Nanobody mutations against a cyanobacterial DUF1257 protein

The target is a DUF1257 domain-containing protein from Cyanobacteriota, with the sequence: MSHLSILPTVLRDADLLEACLGSMGLSPQRDVQLQGFGGEQRAVVVMLQLDADIALGWCRCNDGSLALVGDLQRLSRSRSLEPLLARITREYAARDALRQARSHLSDALVCVGD

The binder is a nanobody (VHH), numbered sequentially rather than by an antibody scheme, and starts as: QLQLVESGGGLVQAGGSLRLSCTASGFTINNGWFRQGPGKEREFVASINVLTLKTYYADSVKGRFTISRDNAKNTLYLQMNSLKSEDTAVYYCAASRSPSPSSPESYSYWGKGTRVTVSS

The predicted pose of the binder on its target:
Amino acid sequence: MSHLSILPTVLRDADLLEACLGSMGLSPQRDVQLQGFGGEQRAVVVMLQLDADIALGWCRCNDGSLALVGDLQRLSRSRSLEPLLARITREYAARDALRQARSHLSDALVCVGD
Amino acid sequence: QLQLVESGGGLVQAGGSLRLSCTASGFTINNGWFRQGPGKEREFVASINVLTLKTYYADSVKGRFTISRDNAKNTLYLQMNSLKSEDTAVYYCAASRSPSPSSPESYSYWGKGTRVTVSS
Repeated sequence: MSHLSILPTVLRDADLLEACLGSMGLSPQRDVQLQGFGGEQRAVVVMLQLDADIALGWCRCNDGSLALVGDLQRLSRSRSLEPLLARITREYAARDALRQARSHLSDALVCVGD
Repeated sequence: QLQLVESGGGLVQAGGSLRLSCTASGFTINNGWFRQGPGKEREFVASINVLTLKTYYADSVKGRFTISRDNAKNTLYLQMNSLKSEDTAVYYCAASRSPSPSSPESYSYWGKGTRVTVSS
């Protein structure tokens, strides 16, 4: 029997996460129900379908962060989940850094360009 | 980009065994083997989902071939037993970031292939 687990992450921006997953060649879905076994469901803001019956998702926490949702015990058995999550975190951080750099340059150009 | 390098092909007598390997340079969701025999279209052989560990086999190879993966080495294997002359083909390692396990249209990354020849 599968059980949905929830695990905190450092991610917060669902749009940025979706863009990261897309750039990695994945096909995320937004604002859907993640299905567990036995009728278990969880609303998630971003979801990845991994096969016909198994998905991985991110739900919004009260503190504004995104928590990972899925049958994490089953998925961790392959030892491929951690490298995937690490890559997602790296791509997210890289995109966030570029976004911050572009925002900083835009602020500088506004201050200079009268 | 993702690169796939096959090895292990060769000449073997019918009834024999052969083990193919494929190393990958990046992450995937489905990793599999396809083959193309003389004058035939490329066909699905076997695949494994890297995260769920589910395996899929073409009916023509069930019970004779075993797909496996060493996720720490990012290496895919195909153990081929009880080989028949009909198994003669170029075998291609393939990878996908799609959940679809067996459709060749779902696979975006392909190796150059390794030839397997089964003699009578």

The site on the target spans the stretch from Gly22 to Ser27, the strands and loop from Gln49 to Ile54, and a mostly helical region from Arg74 to Arg87. All structures and outcomes here are a model's predictions, plausible but unverified by experiment.

The first mutant, p.Thr52Phe with p.Pro99Ser, is predicted to engage the target far less strongly than the starting design, which remains the template (the best design so far). Binder Thr52 originally rests against target Ile54, and binder Pro99 against target Gln49 and Leu50. The mutant cannot be placed reliably, so the effects of added bulk at one position and a lost nonpolar ring at the other are unresolved.

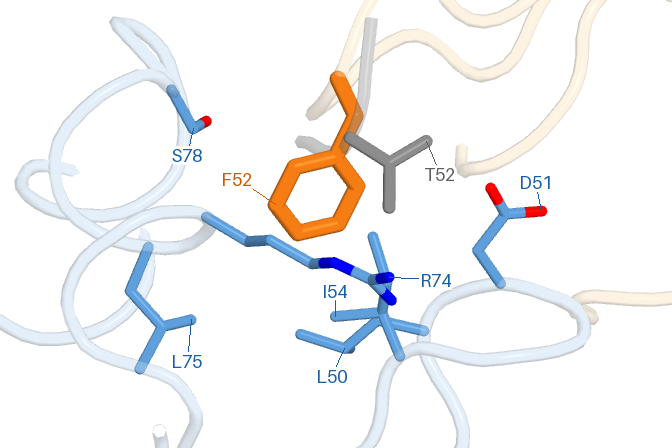
The p.Thr52Phe mutation, with the old side chain gray, the new one orange and target residues, including Asp51, Ile54 and Arg74, blue. Throughout, dashed lines are the polar contacts of just the one model drawn; a bond that most other predictions lack is treated as absent in the text.

The paired substitutions p.Phe27Leu and p.Ile29Leu greatly reduce predicted affinity. In the template, binder Phe27 lies against target Leu26, Leu84 and Arg87, and binder Ile29 also touches that Leu26. No dependable complex emerges for the mutant. Both mutations keep the side chains hydrophobic, which suggests that size or shape matters at one or both positions.

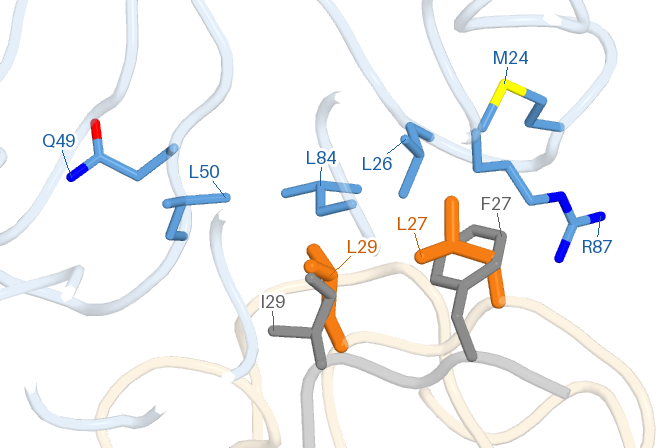
The p.Phe27Leu and p.Ile29Leu mutations near target Leu26, Leu84 and Arg87.

Following p.Thr52Trp, the modelled complex shows severely impaired binding. The small binder threonine fits beside target Ile54, whereas tryptophan leaves the nanobody without a convincing placement. The large ring probably lacks room, as the earlier phenylalanine may too.

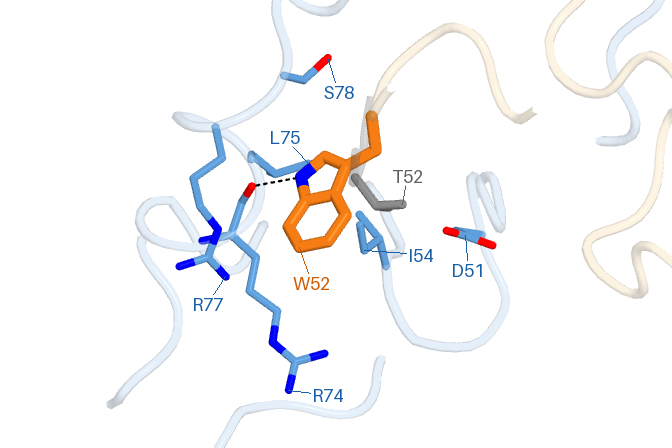
The p.Thr52Trp mutation near target Asp51, Ile54, Arg74 and Leu75.

The mutant carrying p.Val50Ser and p.Lys54Glu is expected to bind much more weakly than the template, and its position is uncertain. Binder Val50 hydrogen-bonds to target Ser78 through its backbone, which serine could also do. Binder Lys54 forms a salt bridge with target Asp53, which glutamate would repel. The charge reversal is a plausible cause, but it is not tested alone.

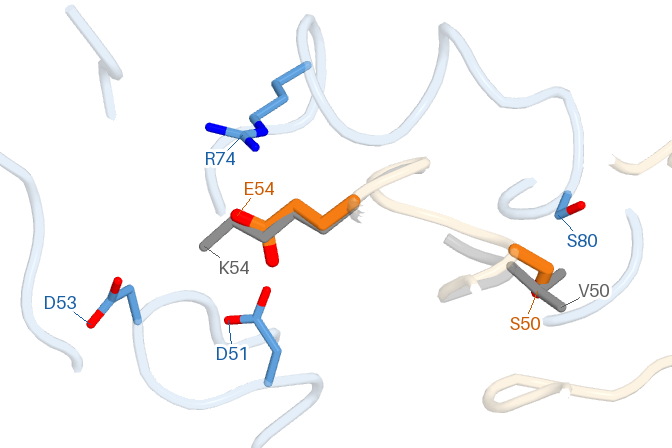
The p.Val50Ser and p.Lys54Glu mutations, laid onto the template's pose, near target Asp53, Arg74 and Ser80.

The p.Leu51Phe substitution enhances predicted affinity, and this mutant becomes the template. Binder Leu51 sits among target Leu50, Ser80, Leu81 and Leu84, with a backbone hydrogen bond to target Ser78. Phenylalanine keeps all of these and also reaches target Leu75, so it probably fills this leucine-rich pocket better. Nearby, binder Ile29 meets target Leu50, binder Asn49 settles against target Asp51, and the binder Val50 backbone bonds to target Ser80. Binder Pro99 loses touch with target Leu50.

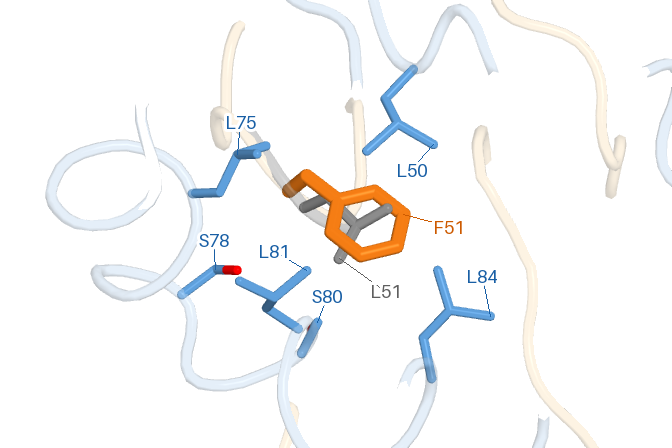
The p.Leu51Phe mutation among target Leu50, Leu75, Leu81 and Leu84.

Following p.Phe51Ser, computed binding is greatly impaired, and the model finds no trustworthy arrangement. Small, polar serine presumably cannot replace the ring's hydrophobic contact with target Leu50, Leu75, Leu81 and Leu84.

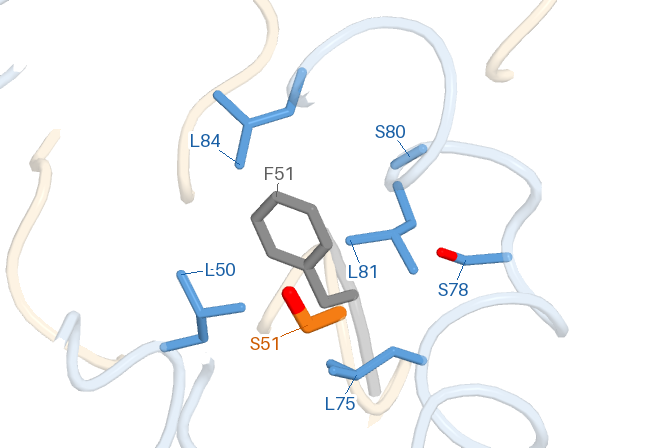
The p.Phe51Ser mutation, laid onto the template's pose, among target Leu50, Leu75, Leu81 and Leu84.

The mutant with p.Asn49His and p.Pro99Arg is predicted to engage the target far less strongly than the template. Like asparagine, binder His49 bonds to the target Leu50 backbone and touches target Asp51. Binder Arg99 keeps proline's contacts with target Gln49 and Asp51 and adds Leu50. Binder Lys54 gains a salt bridge to target Asp51, but binder Thr52 loses its hydrogen bond there, while binder Phe27 and Ile29 part from target Met24 and Leu50, respectively. The larger side chains may be unsettling the surrounding interface.

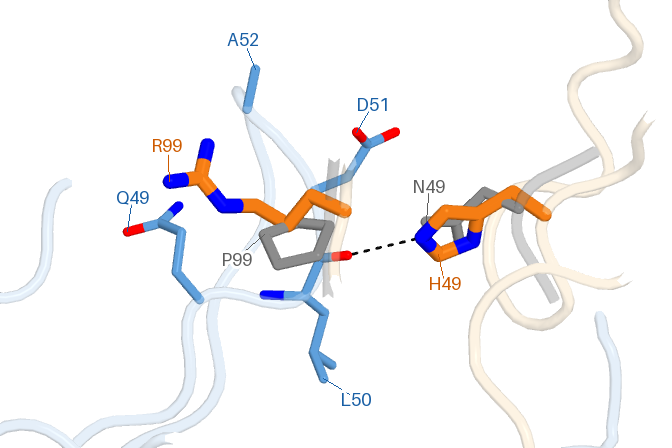
The p.Asn49His and p.Pro99Arg mutations beside target Gln49, Leu50 and Asp51.

The substitutions p.Thr52Val and p.Lys54Asn are together roughly neutral for predicted affinity and are not kept. Binder Val52 lacks threonine's hydrogen bond to target Asp51 but still touches it, along with target Ile54, Arg74 and Leu75. Binder Asn54 gives up the salt bridge to target Asp53, removes a positive charge near target Arg74 and hydrogen-bonds to target Asp51, as binder Tyr56 now does too. The gains and losses appear to cancel.

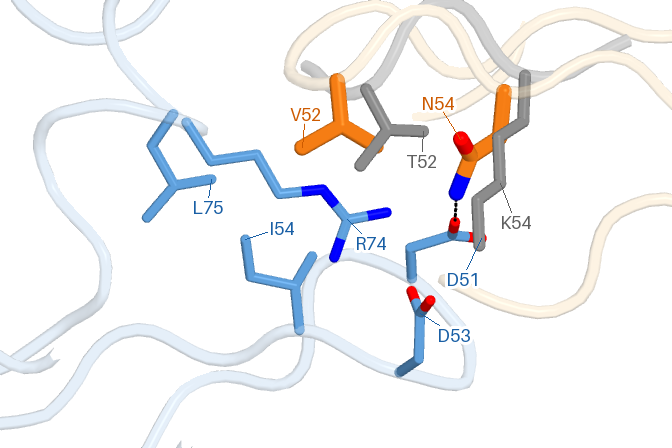
The p.Thr52Val and p.Lys54Asn mutations near target Asp51, Asp53, Ile54 and Arg74.

Following p.Asn49His alone, the modelled complex shows impaired binding. Histidine preserves asparagine's contacts with target Leu50 and Asp51 and adds packing against that leucine. However, the binder backbone at Val50 and Phe51 loses its hydrogen bonds to target Ser78, and Val50 also loses its bond to target Ser80. The ring may push this stretch of the binder out of position.

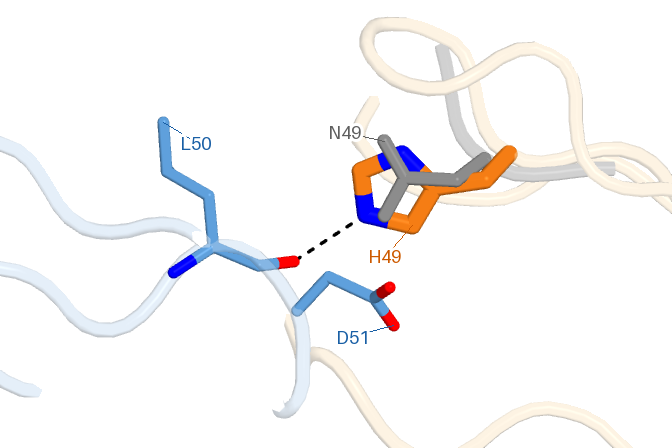
The p.Asn49His mutation beside target Leu50 and Asp51.

The mutant with p.Phe27Tyr and p.Leu53Tyr is expected to bind about as strongly as the template, which stays unchanged. Binder Tyr27 retains the ring's contacts with target Met24, Leu26, Leu84 and Arg87 and adds a hydrogen bond to the Met24 backbone. Binder position 53 trades packing against target Ser78 for a bond to its backbone, while binder Phe51 loses its own bond to that serine. New hydrogen bonds may gain little when the hydroxyls must give up water to make them.

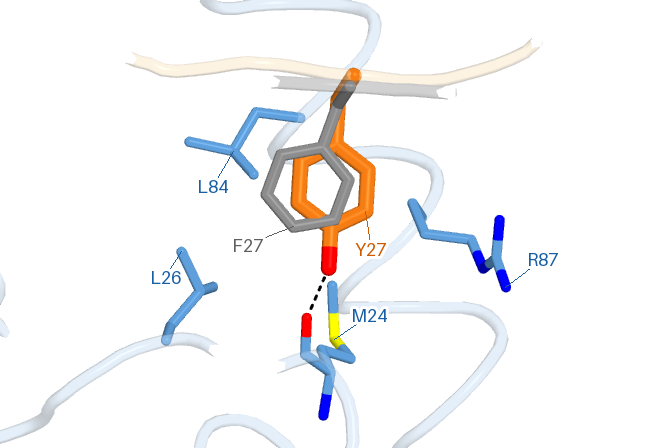
The p.Phe27Tyr mutation among target Met24, Leu26, Leu84 and Arg87.

The p.Asn49Gln substitution sharply reduces predicted affinity. Glutamine makes the same contacts as asparagine with the target Leu50 backbone and Asp51, and the only loss is between binder Pro99 and target Gln49. That hardly explains so large a drop, though together with histidine it suggests little tolerance for a larger side chain here.

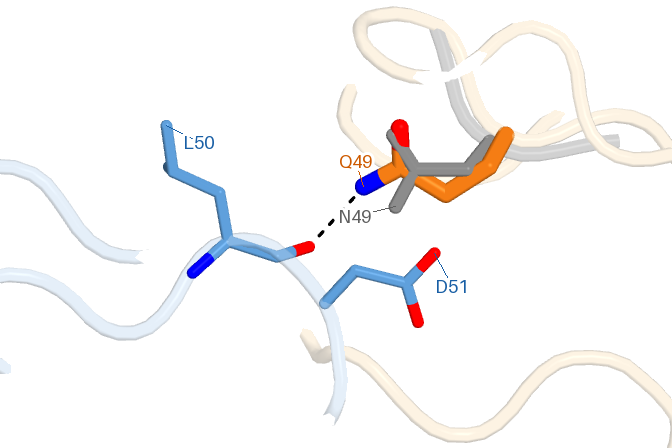
The p.Asn49Gln mutation beside target Leu50 and Asp51.

Following p.Phe51Tyr, computed binding is essentially unchanged, and phenylalanine stays. Tyrosine holds the same pocket contacts except target Leu75, while binder Tyr56 gains a hydrogen bond to target Asp51. The pocket seems to accept the hydroxyl without rewarding it.

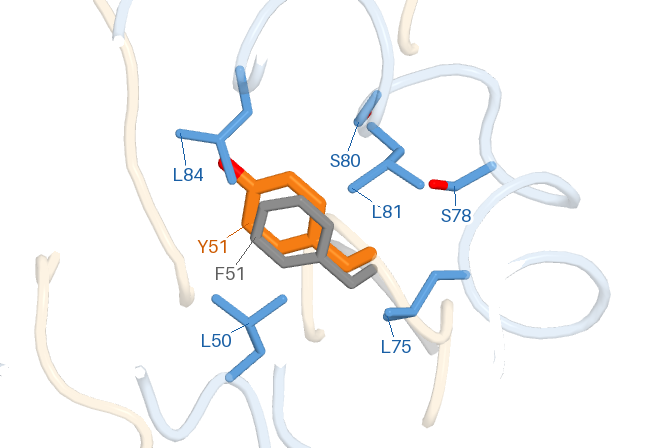
The p.Phe51Tyr mutation among target Leu50, Leu75, Leu81 and Leu84.

The mutant with p.Phe51Trp and p.Pro99Leu is predicted to engage the target more strongly than the template, and both mutations are carried forward. Binder Trp51 keeps the contacts with target Leu50, Ser78, Ser80 and Leu84 but not Leu75 or Leu81, and binder Val50 loses its bond to target Ser78. Binder Leu99 adds target Leu50 to proline's contacts with Gln49 and Asp51. Better burial of that target leucine might help, but the contacts do not clearly explain the gain, and neither mutation can take sole credit.

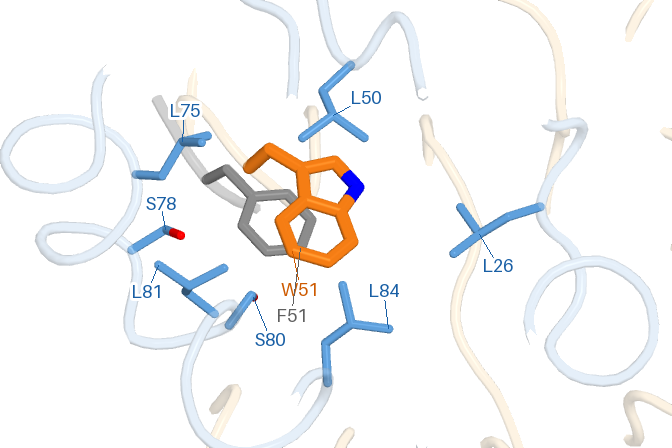
The p.Phe51Trp mutation near target Leu50, Ser78, Ser80 and Leu84.

The substitutions p.Trp51Leu and p.Arg97Gly greatly reduce predicted affinity and leave no credible docking. One removes the binder's ring from beside target Leu50, Ser80 and Leu84. The other removes a side chain that rests on target Gly25 and may loosen the binder's loop. Either could contribute.

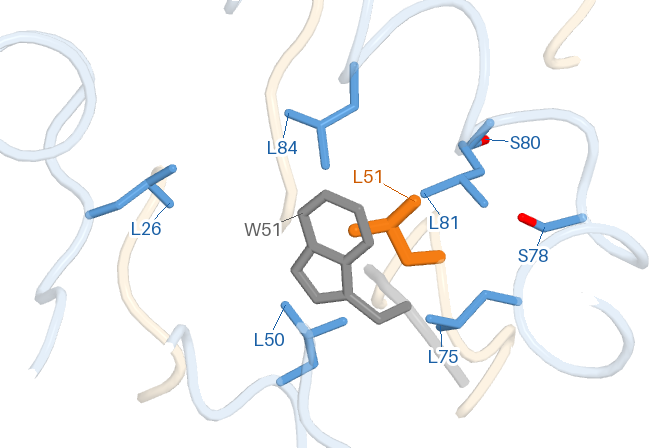
The p.Trp51Leu mutation near target Leu50, Ser80 and Leu84.

Following p.Gly26Glu and p.Arg97Glu, modelled binding is badly impaired. Binder Gly26 only grazes target Met24 and Arg87, whereas Glu26 forms a salt bridge with that arginine. Binder Glu97 still touches target Gly25. The nanobody shifts, however: its Phe27 gains a backbone bond to target Arg87 but leaves target Met24 and Leu26, and its Ile29 leaves target Leu50. The new polar contacts apparently cannot repay the lost hydrophobic packing.

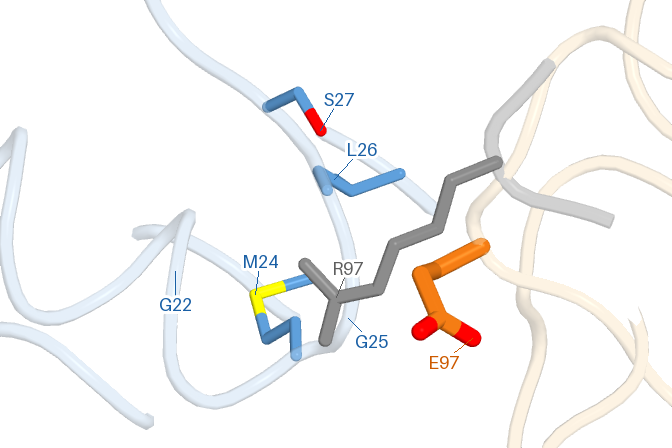
The p.Arg97Glu mutation near target Met24, Gly25 and Leu26.

The single p.Trp51Leu mutant is expected to bind far less strongly than the template. Tryptophan's packing against target Leu50, Ser80 and Leu84 gives way to a complex too uncertain to describe, so this mutation does heavy damage even without p.Arg97Gly. Leucine probably underfills the pocket. That is only a partial explanation, since the starting design docks with Leu51 and differs only in having proline at binder position 99.

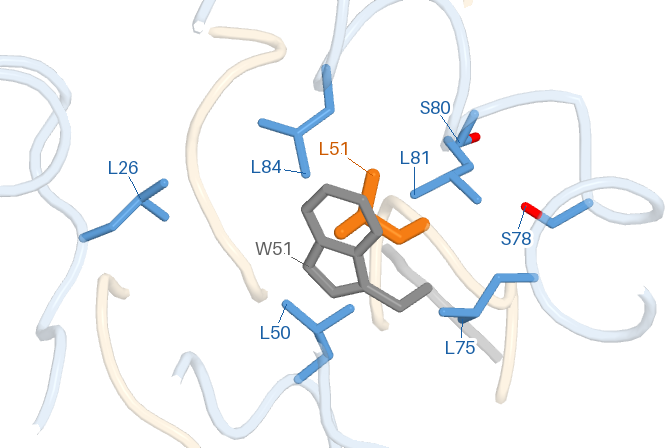
The p.Trp51Leu mutation among target Leu50, Leu75, Leu81 and Leu84.

The best design carries p.Leu51Trp and p.Pro99Leu relative to the start. It is predicted to bind far better than the starting nanobody, with moderate confidence in the modelled interface, and its sequence is: QLQLVESGGGLVQAGGSLRLSCTASGFTINNGWFRQGPGKEREFVASINVWTLKTYYADSVKGRFTISRDNAKNTLYLQMNSLKSEDTAVYYCAASRSLSPSSPESYSYWGKGTRVTVSS

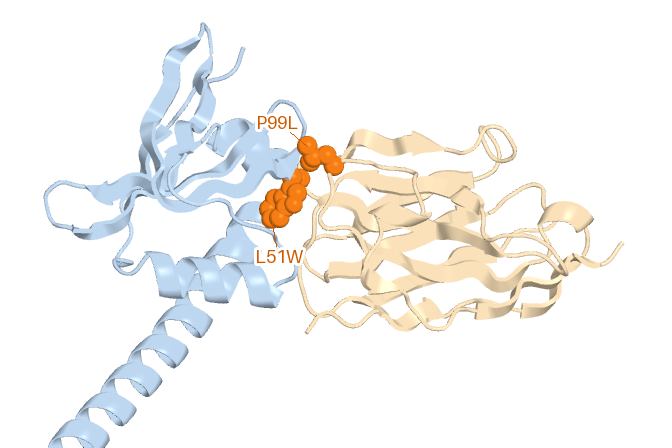
The final complex, with the target pale blue, the binder pale orange and the side chains that differ from the start as orange spheres.

Against this target, the predictions favor an aromatic side chain at binder position 51, in the pocket around target Leu50 and Leu84. Phenylalanine and tyrosine fare alike, and tryptophan paired with binder Leu99 fares best. They also favor asparagine at binder position 49, bonded to the target Leu50 backbone, and a compact residue at position 52 beside target Asp51. Binder Lys54 pairs with target Asp51 and Asp53, although Asn54 with Val52 is tolerated. The better-rated designs also keep an aromatic ring at binder position 27, over target Met24, Leu26, Leu84 and Arg87, along with binder Ile29 and Arg97.

The predictions disfavor serine or leucine at binder position 51, bulky rings at 52, and histidine or glutamine at 49. Leucines at 27 and 29 and glutamates at 26, 54 and 97 also look risky, though each is seen only in a double mutant. An added hydrogen bond or salt bridge is no sure gain in predicted affinity, particularly when existing hydrophobic contacts are lost along with it.